Editing a minibinder against a Bacteroidales DUF1987 domain-containing protein

Target sequence: MKPLHIKARKDSPEISFDPNSGSFYLIGVSHPENVTTFYEPVLKWFLDFKDEIEKNGLGSQDKEITLRFFFKYINSASYKYMVTLFQLLQELFEIGVKIKIVWNYEPGDEDMAESGFELVEYSGLKAPFVCEESEELI

Starting minibinder, 67 residues: QSVAARRRRLRRFRRALKSARESGELAEFLLDPNSAAIADPEEPPEPPSALAREIVRRYAERQKRKQ

Computed backbone of the complex, before any changes:
Amino acid sequence: MKPLHIKARKDSPEISFDPNSGSFYLIGVSHPENVTTFYEPVLKWFLDFKDEIEKNGLGSQDKEITLRFFFKYINSASYKYMVTLFQLLQELFEIGVKIKIVWNYEPGDEDMAESGFELVEYSGLKAPFVCEESEELI
Amino acid sequence: QSVAARRRRLRRFRRALKSARESGELAEFLLDPNSAAIADPEEPPEPPSALAREIVRRYAERQKRKQ
């Protein structure tokens, strides 16, 4: 799989999906000018990954993926895309991909913590999921 | 916009999501280009991408088979 790297902007998160380094995250502020255009490559990456596994099997690349989310702020349109992404992550889990999801929230941001657990509910995610309190990206 | 205002907007959207799920309309809600504006009126309508539509459609099909 070719890596996906998107640099953070003022209103859009940094994204890294890199099987070679084992780094998988979405971090920052999500309020992009065009939410659909911004998240299309994110969905495409995981759809292409699913297609790769379905065509070639799990193979010798049987490493566990830890996918980390850390949004300091996320708007409603972006959050809607997170529901769809989690539904796709459940599809990956169902075909045998070893994936763990970590949802980070800042100290005192109980609403963000709840929003992570609700993504699990709305997607039917059965992969390992952890909600972690984390200080700002140090 | 304040942190409190941001939190209130997302909570309102999450309540709308919950209501749609409880009424069996989560897929319709996710595909509605106007659903984000319910809680965040500054958001322009956003039609879902073809990829997003397909993922949501698969989810909806799986839910029907379980019922």

The site was mostly helical. The binder's first helix lay against target Tyr79, Tyr122 and nearby acidic residues, and its second touched target Val83. A long loop passed target Lys80 and Thr36, and the third helix covered target Leu43, Leu47 and Leu88. All structures and outcomes here were computed, not measured. Each round edited the best binder so far, called the parent.

Round 1. p.Phe13His + p.Tyr59Ser ranked lower than the starting design. Binder Phe13 had packed against target Ser76, Tyr79 and Lys80, whereas histidine reached only Ser76. Binder Ser59 hydrogen-bonded to target Gln87 but gave up tyrosine's contacts with target Tyr122 and Ser123. The new polar contacts apparently did not repay the lost packing.

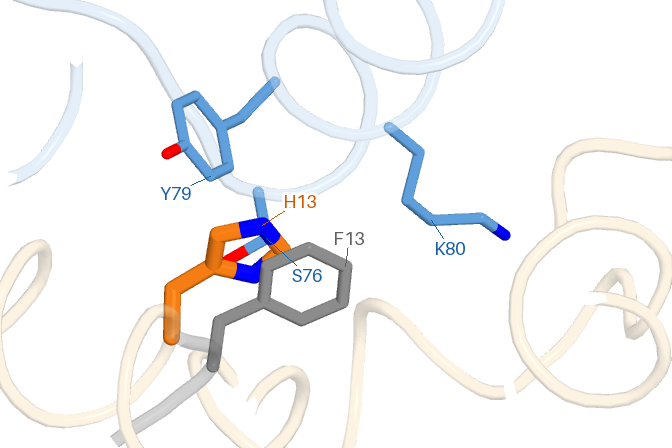
p.Phe13His beside target Ser76, Tyr79 and Lys80, with the old side chain gray, the new one orange and target residues blue. Here and below, any dashes link polar atoms that lie close in one sampled model; a bond that most other predictions lack is treated as absent in the text.

Round 2. p.Phe13Gln + p.Leu30Phe + p.Ser35Thr + p.Asp40Arg ranked far worse. The binder could not be placed reliably. In the parent, Phe13 and Ser35 both engaged target Lys80 and Leu30 rested on target Val83, so several neighboring contacts were at stake together.

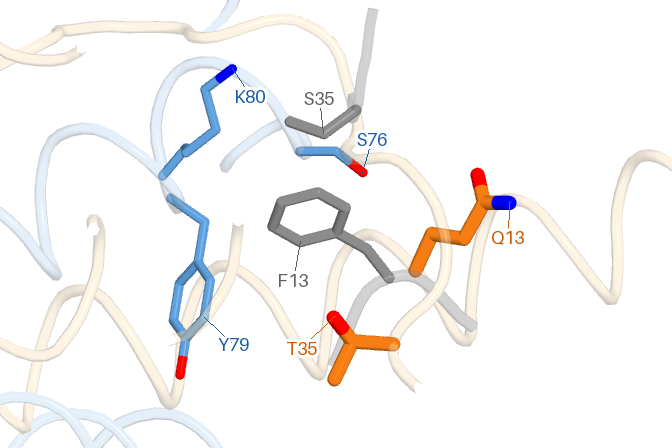
p.Phe13Gln + p.Ser35Thr overlaid on the parent's pose, by target Ser76, Tyr79 and Lys80.

Round 3. p.Arg11Phe + p.Arg14Trp ranked about level, and the parent stayed. The arginines' salt bridges to target Asp111 and Glu118 disappeared. Binder Phe11 found no lasting partner, but Trp14 spread across a target patch including Tyr79, Val83, Leu119 and Tyr122, perhaps offsetting the loss.

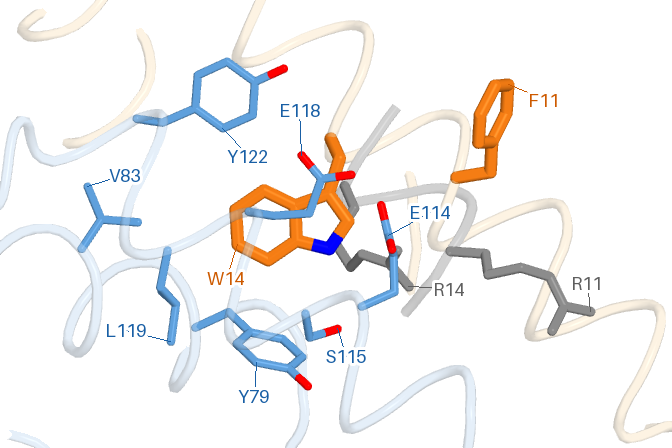
p.Arg11Phe + p.Arg14Trp near target Tyr79, Val83, Glu118, Leu119 and Tyr122.

Round 4. p.Leu51Ala + p.Ile55Val was predicted to be harmless but was not kept. Binder Ala51 left target Lys44 and Leu47 and touched target Leu43, which binder Val55 no longer reached. Valine, branched and nonpolar like isoleucine, preserved the rest of that position's packing.

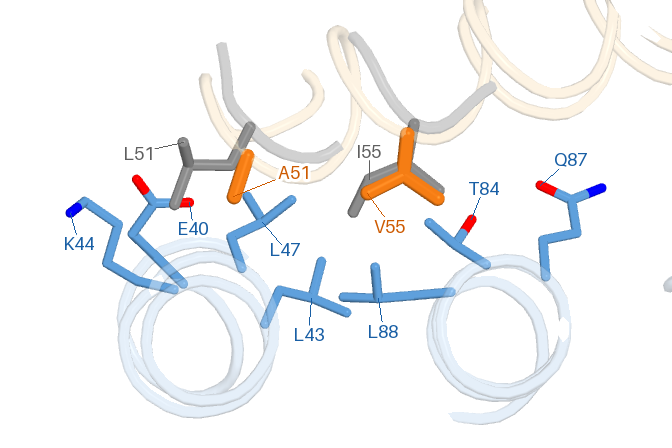
p.Leu51Ala + p.Ile55Val against target Glu40, Leu43, Leu47 and Leu88.

Round 5. p.Arg7Gln + p.Leu17Gln + p.Ala52Leu + p.Lys66Phe ranked much lower. Binder Gln7 lacked the salt bridge to target Asp109, and Gln17 kept target Tyr122 but lost Tyr79. Binder Leu52 added target Thr84, while Phe66 stayed off the interface. A polar amide may have suited the tyrosine patch poorly, though no edit was isolated.

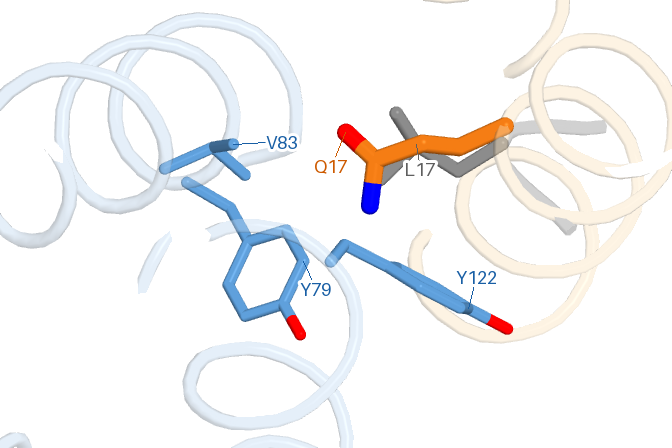
p.Leu17Gln beside target Tyr79, Val83 and Tyr122.

Round 6. p.Arg9Lys + p.Leu17Gly + p.Glu43Gln + p.Glu46Asn was predicted to be very harmful. Glycine removed the side chain touching target Tyr79 and Tyr122 and may have loosened the helix. The loop edits lost hydrogen bonds to target His31, Asn75 and Thr36, while binder position 9 had hardly made contact. The whole binder shifted on the target.

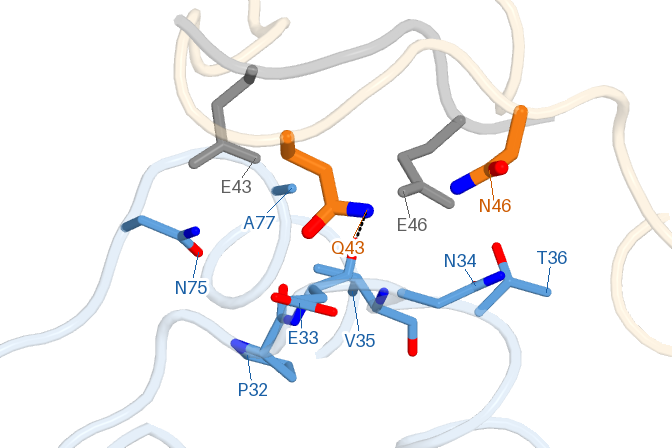
p.Glu43Gln + p.Glu46Asn near target Asn34, Thr36, Asn75 and Ala77.

Round 7. With p.Leu30Gln + p.Ile55Phe, the design ranked far lower. No trustworthy complex emerged. Binder Leu30 had covered target Val83, and Ile55 had nestled among target Leu43, Leu47, Thr84, Gln87 and Leu88. Polarity at the first position or bulk at the second could have been responsible.

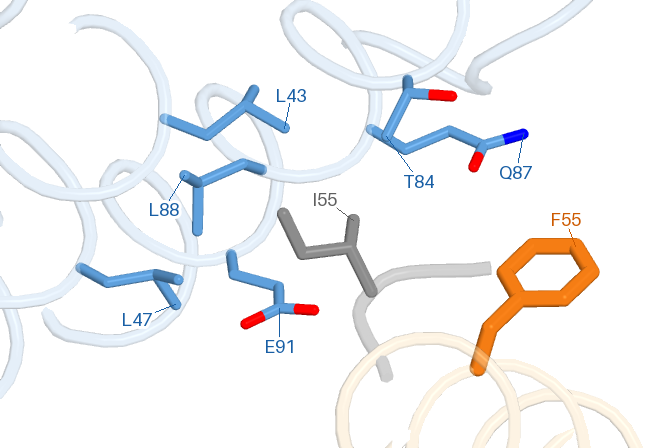
p.Ile55Phe overlaid on the parent's pose, among target Leu43, Leu47, Thr84 and Leu88.

Round 8. p.Ile55Val + p.Arg58Gly left the ranking essentially unchanged, and the parent stood. Binder Val55 still touched target Leu47, Thr84 and Leu88. Removing binder Arg58 cost a salt bridge to target Glu91 but also took a positive charge away from target Lys50, effects that may have cancelled.

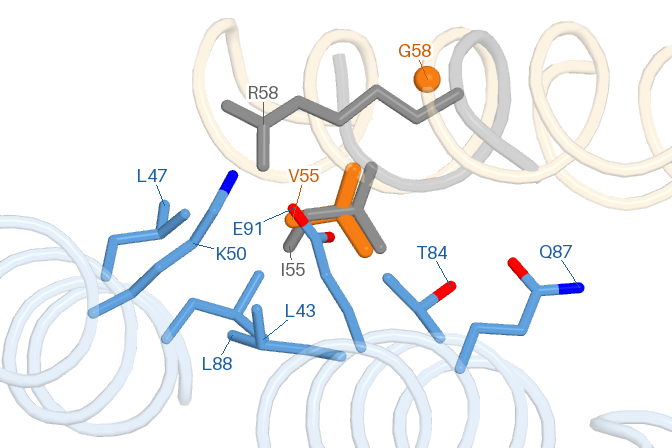
p.Ile55Val + p.Arg58Gly near target Leu47, Lys50, Leu88 and Glu91.

Round 9. p.Leu30Tyr + p.Glu46Leu ranked much worse. The binding mode was too uncertain to read. Leucine could not supply binder Glu46's side-chain hydrogen bond to target Thr36, and tyrosine may have fitted poorly against target Val83. Every replacement of binder Leu30 so far had accompanied a steep fall, always alongside other edits.

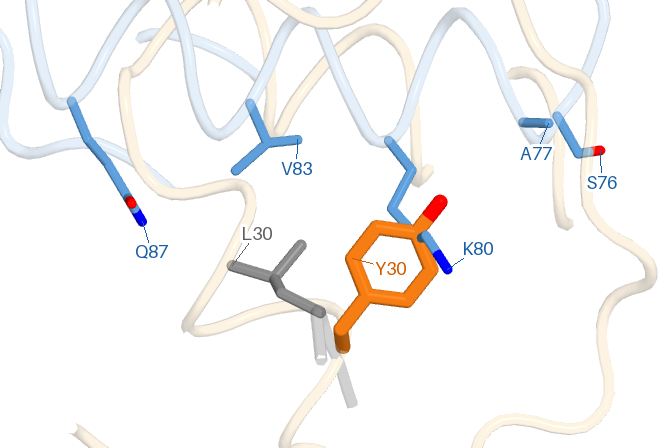
p.Leu30Tyr overlaid on the parent's pose, near target Lys80, Val83 and Gln87.

Round 10. p.Arg21Phe + p.Pro44Lys ranked higher and became the parent. Binder Phe21 gave up arginine's salt bridge to target Glu121 but still lay against Glu121 and Tyr122, where an aromatic ring plausibly packed well. Binder Lys44 only grazed target Glu33, although nearby binder Glu46 gained hydrogen bonds to the backbone of target Val35 and Thr36.

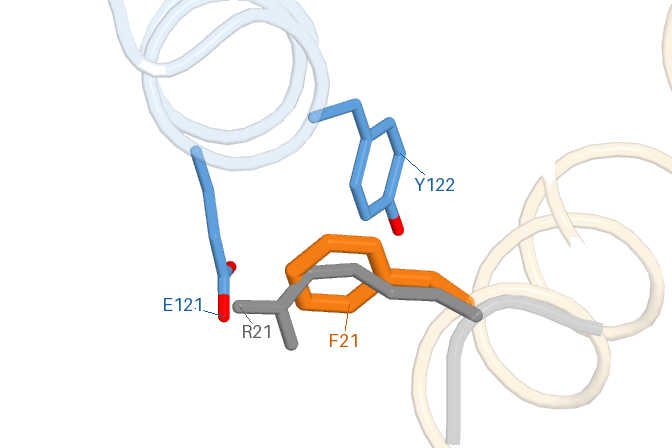
p.Arg21Phe against target Glu121 and Tyr122.

Round 11. p.Leu10Ile + p.Tyr59Ala ranked alongside the new parent and was set aside. Binder residue 10 moved from target Tyr79 to Ser76. Binder Ala59 kept target Gln87 but lost Ser123 and the bond to the Tyr122 backbone, suggesting that the ring at 59 was dispensable here.

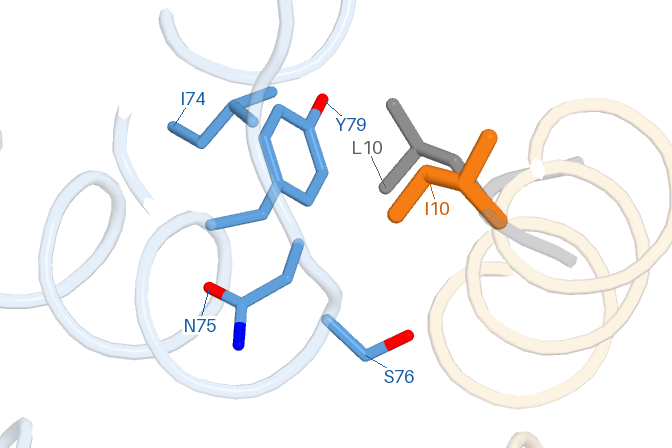
p.Leu10Ile near target Ile74, Asn75, Ser76 and Tyr79.

Round 12. p.Arg7Asn + p.Arg11His + p.Asp40Thr + p.Ile55Tyr was predicted to be strongly harmful. Salt bridges to target Asp109 and Asp111 vanished, as did a hydrogen bond to target Ser76. Binder Tyr55 lost target Leu43 and instead bonded to Glu91 and the nearby target backbone. Lost charge pairing, an oversized residue 55, or both may have mattered.

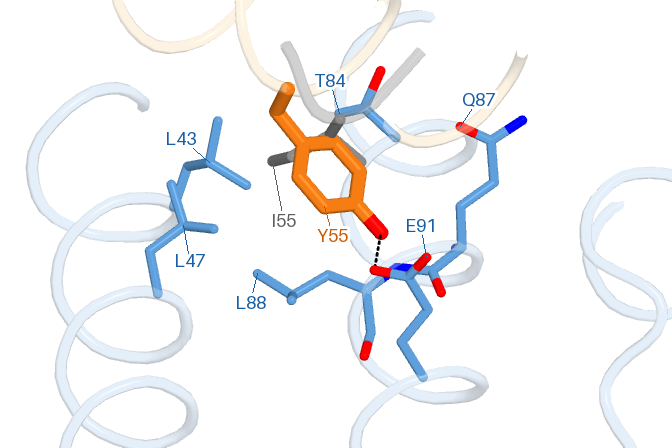
p.Ile55Tyr among target Leu43, Leu47, Gln87, Leu88 and Glu91.

Round 13. p.Phe13Asp + p.Asp32Glu ranked worse. Binder Glu32 preserved the backbone hydrogen bond to target Lys80, but Asp13 held only target Ser76, leaving Tyr79 and Lys80. Binder Ser35 and Ala36 also lost contacts nearby. As in round 1, the missing phenyl ring was a plausible cause.

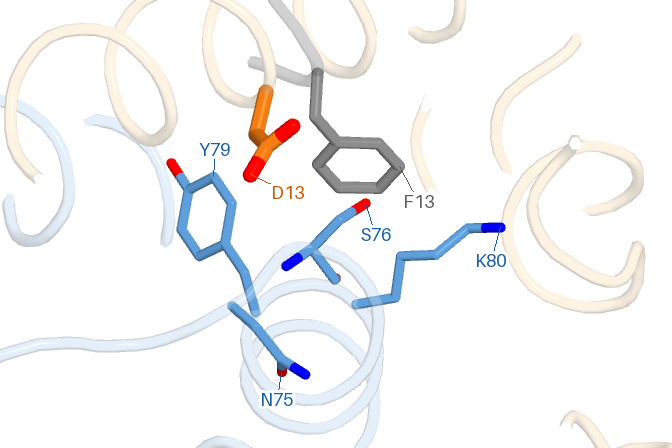
p.Phe13Asp beside target Asn75, Ser76, Tyr79 and Lys80.

Round 14. p.Lys44Pro + p.Ile55Val was predicted to be harmless, and the parent remained. Restoring binder Pro44 removed only a glancing contact with target Glu33, and valine again kept most of isoleucine's packing. This pointed to binder Phe21 as the likelier source of the gain in round 10.

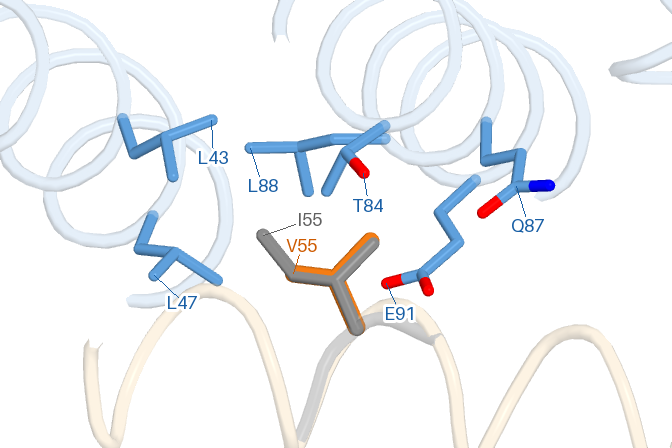
p.Ile55Val among target Leu43, Leu47, Thr84, Gln87 and Leu88.

Round 15. p.Leu17Val + p.Glu43Val + p.Glu46Gln + p.Leu51Ser was predicted to be helpful, and all four edits were carried forward. Binder Val17 retained target Tyr79 and Tyr122, while Val43 surrendered a hydrogen bond to target Asn75. Binder Gln46 added one to the backbone of target Glu33, plausibly because an amide can donate as well as accept. Binder Ser51 hydrogen-bonded to target Glu40. The individual contributions could not be separated.

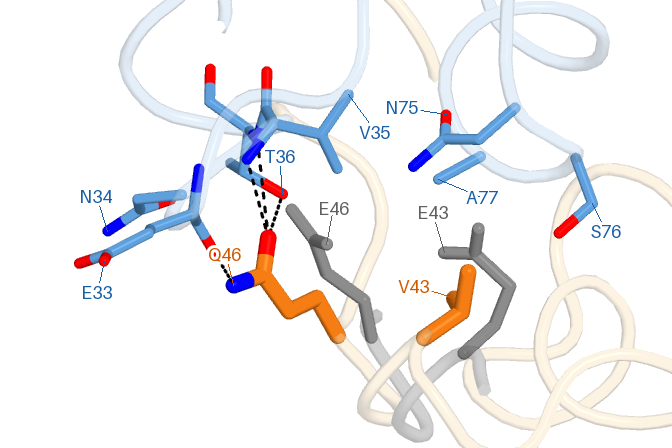
p.Glu43Val + p.Glu46Gln near target Glu33, Asn34, Val35, Thr36 and Asn75.

Round 16. p.Asp40Asn + p.Glu54Gln ranked about the same and was not adopted. Binder Asn40 settled against target Ser76, and Gln54 against target Leu47, where the acids had made little or no contact. This extra packing apparently added little.

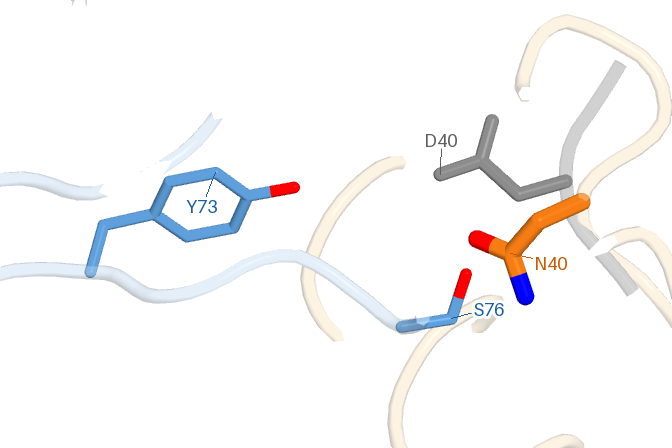
p.Asp40Asn beside target Tyr73 and Ser76.

Round 17. After p.Phe21Pro + p.Ser35Asp + p.Ser51Lys + p.Tyr59Met, the design ranked far worse. Its placement was unreliable, so new contacts offered no explanation. Proline removed the ring beside target Tyr122 and may have distorted the first helix. The two replaced serines had bonded to target Lys80 and Glu40, and the tyrosine had touched target Gln87.

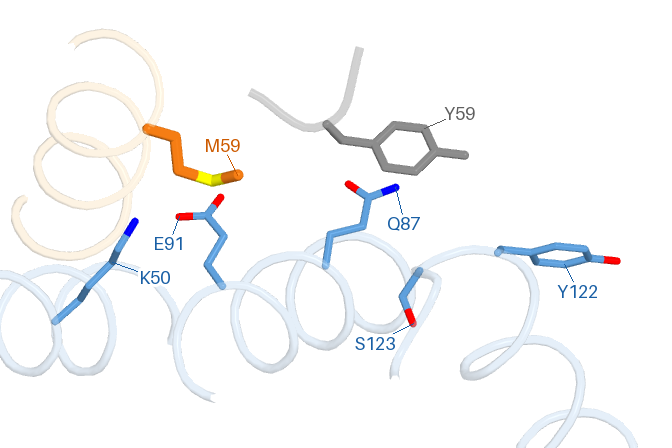
p.Tyr59Met overlaid on the parent's pose, near target Gln87, Tyr122 and Ser123.

Round 18. p.Val17Phe + p.Ser35Ala + p.Gln46His + p.Arg58Lys ranked lower. Binder Phe17 gained packing with target Lys80 and Val83, but Ala35 lost the hydrogen bond to that lysine, and binder His46 lost those to target Val35 and Thr36. Binder Lys58 dropped the salt bridge to target Glu91 while staying near target Lys50. The polar losses may have outweighed the added packing.

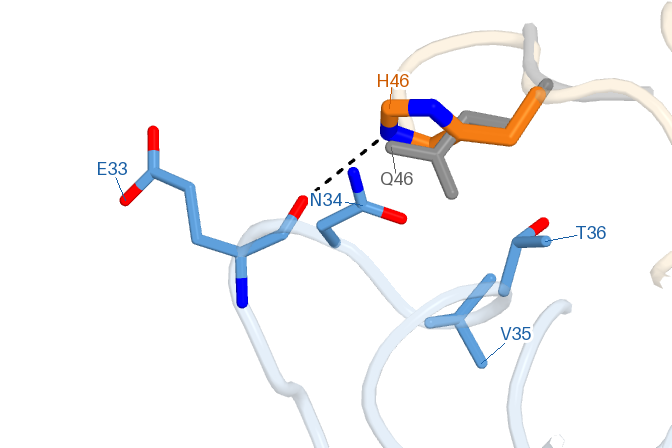
p.Gln46His beside target Glu33, Asn34, Val35 and Thr36.

The best design came from round 15 and carried p.Leu17Val + p.Arg21Phe + p.Glu43Val + p.Pro44Lys + p.Glu46Gln + p.Leu51Ser. It ranked higher than the start, with a confidently predicted interface.

Final sequence: QSVAARRRRLRRFRRAVKSAFESGELAEFLLDPNSAAIADPEVKPQPPSASAREIVRRYAERQKRKQ

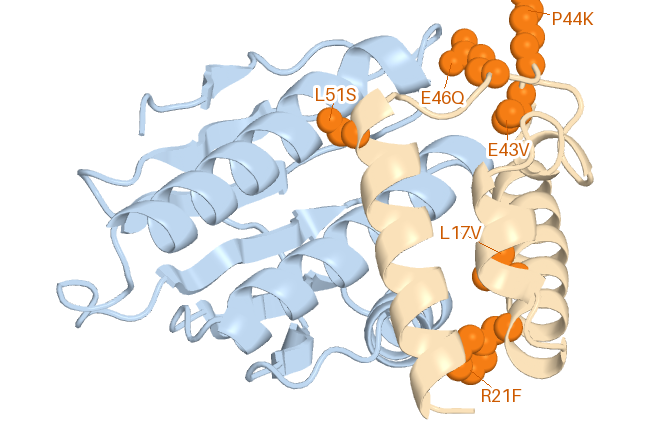
The final complex, with the target pale blue, the binder pale orange and side chains differing from the start as orange spheres.

The predictions favored a nonpolar binder face over target Tyr79, Val83 and Tyr122: phenylalanine at 13 and 21, valine or leucine at 17, and leucine at 30. Against the target's leucine patch they favored isoleucine or valine at binder position 55. Around this core, the best design paired binder Arg7, Arg11 and Arg14 with target acids, Ser35 with target Lys80, Gln46 with the target backbone around Val35, and Ser49 and Ser51 with target Glu40. Binder positions 44, 58 and 59 tolerated some substitutions.

The predictions disfavored designs with polar residues at binder position 13, glycine or glutamine at 17, proline at 21, aromatics at 55, or replacements for Leu30 or Ser35. Each of those edits came with others, so these remained inferences about what to avoid.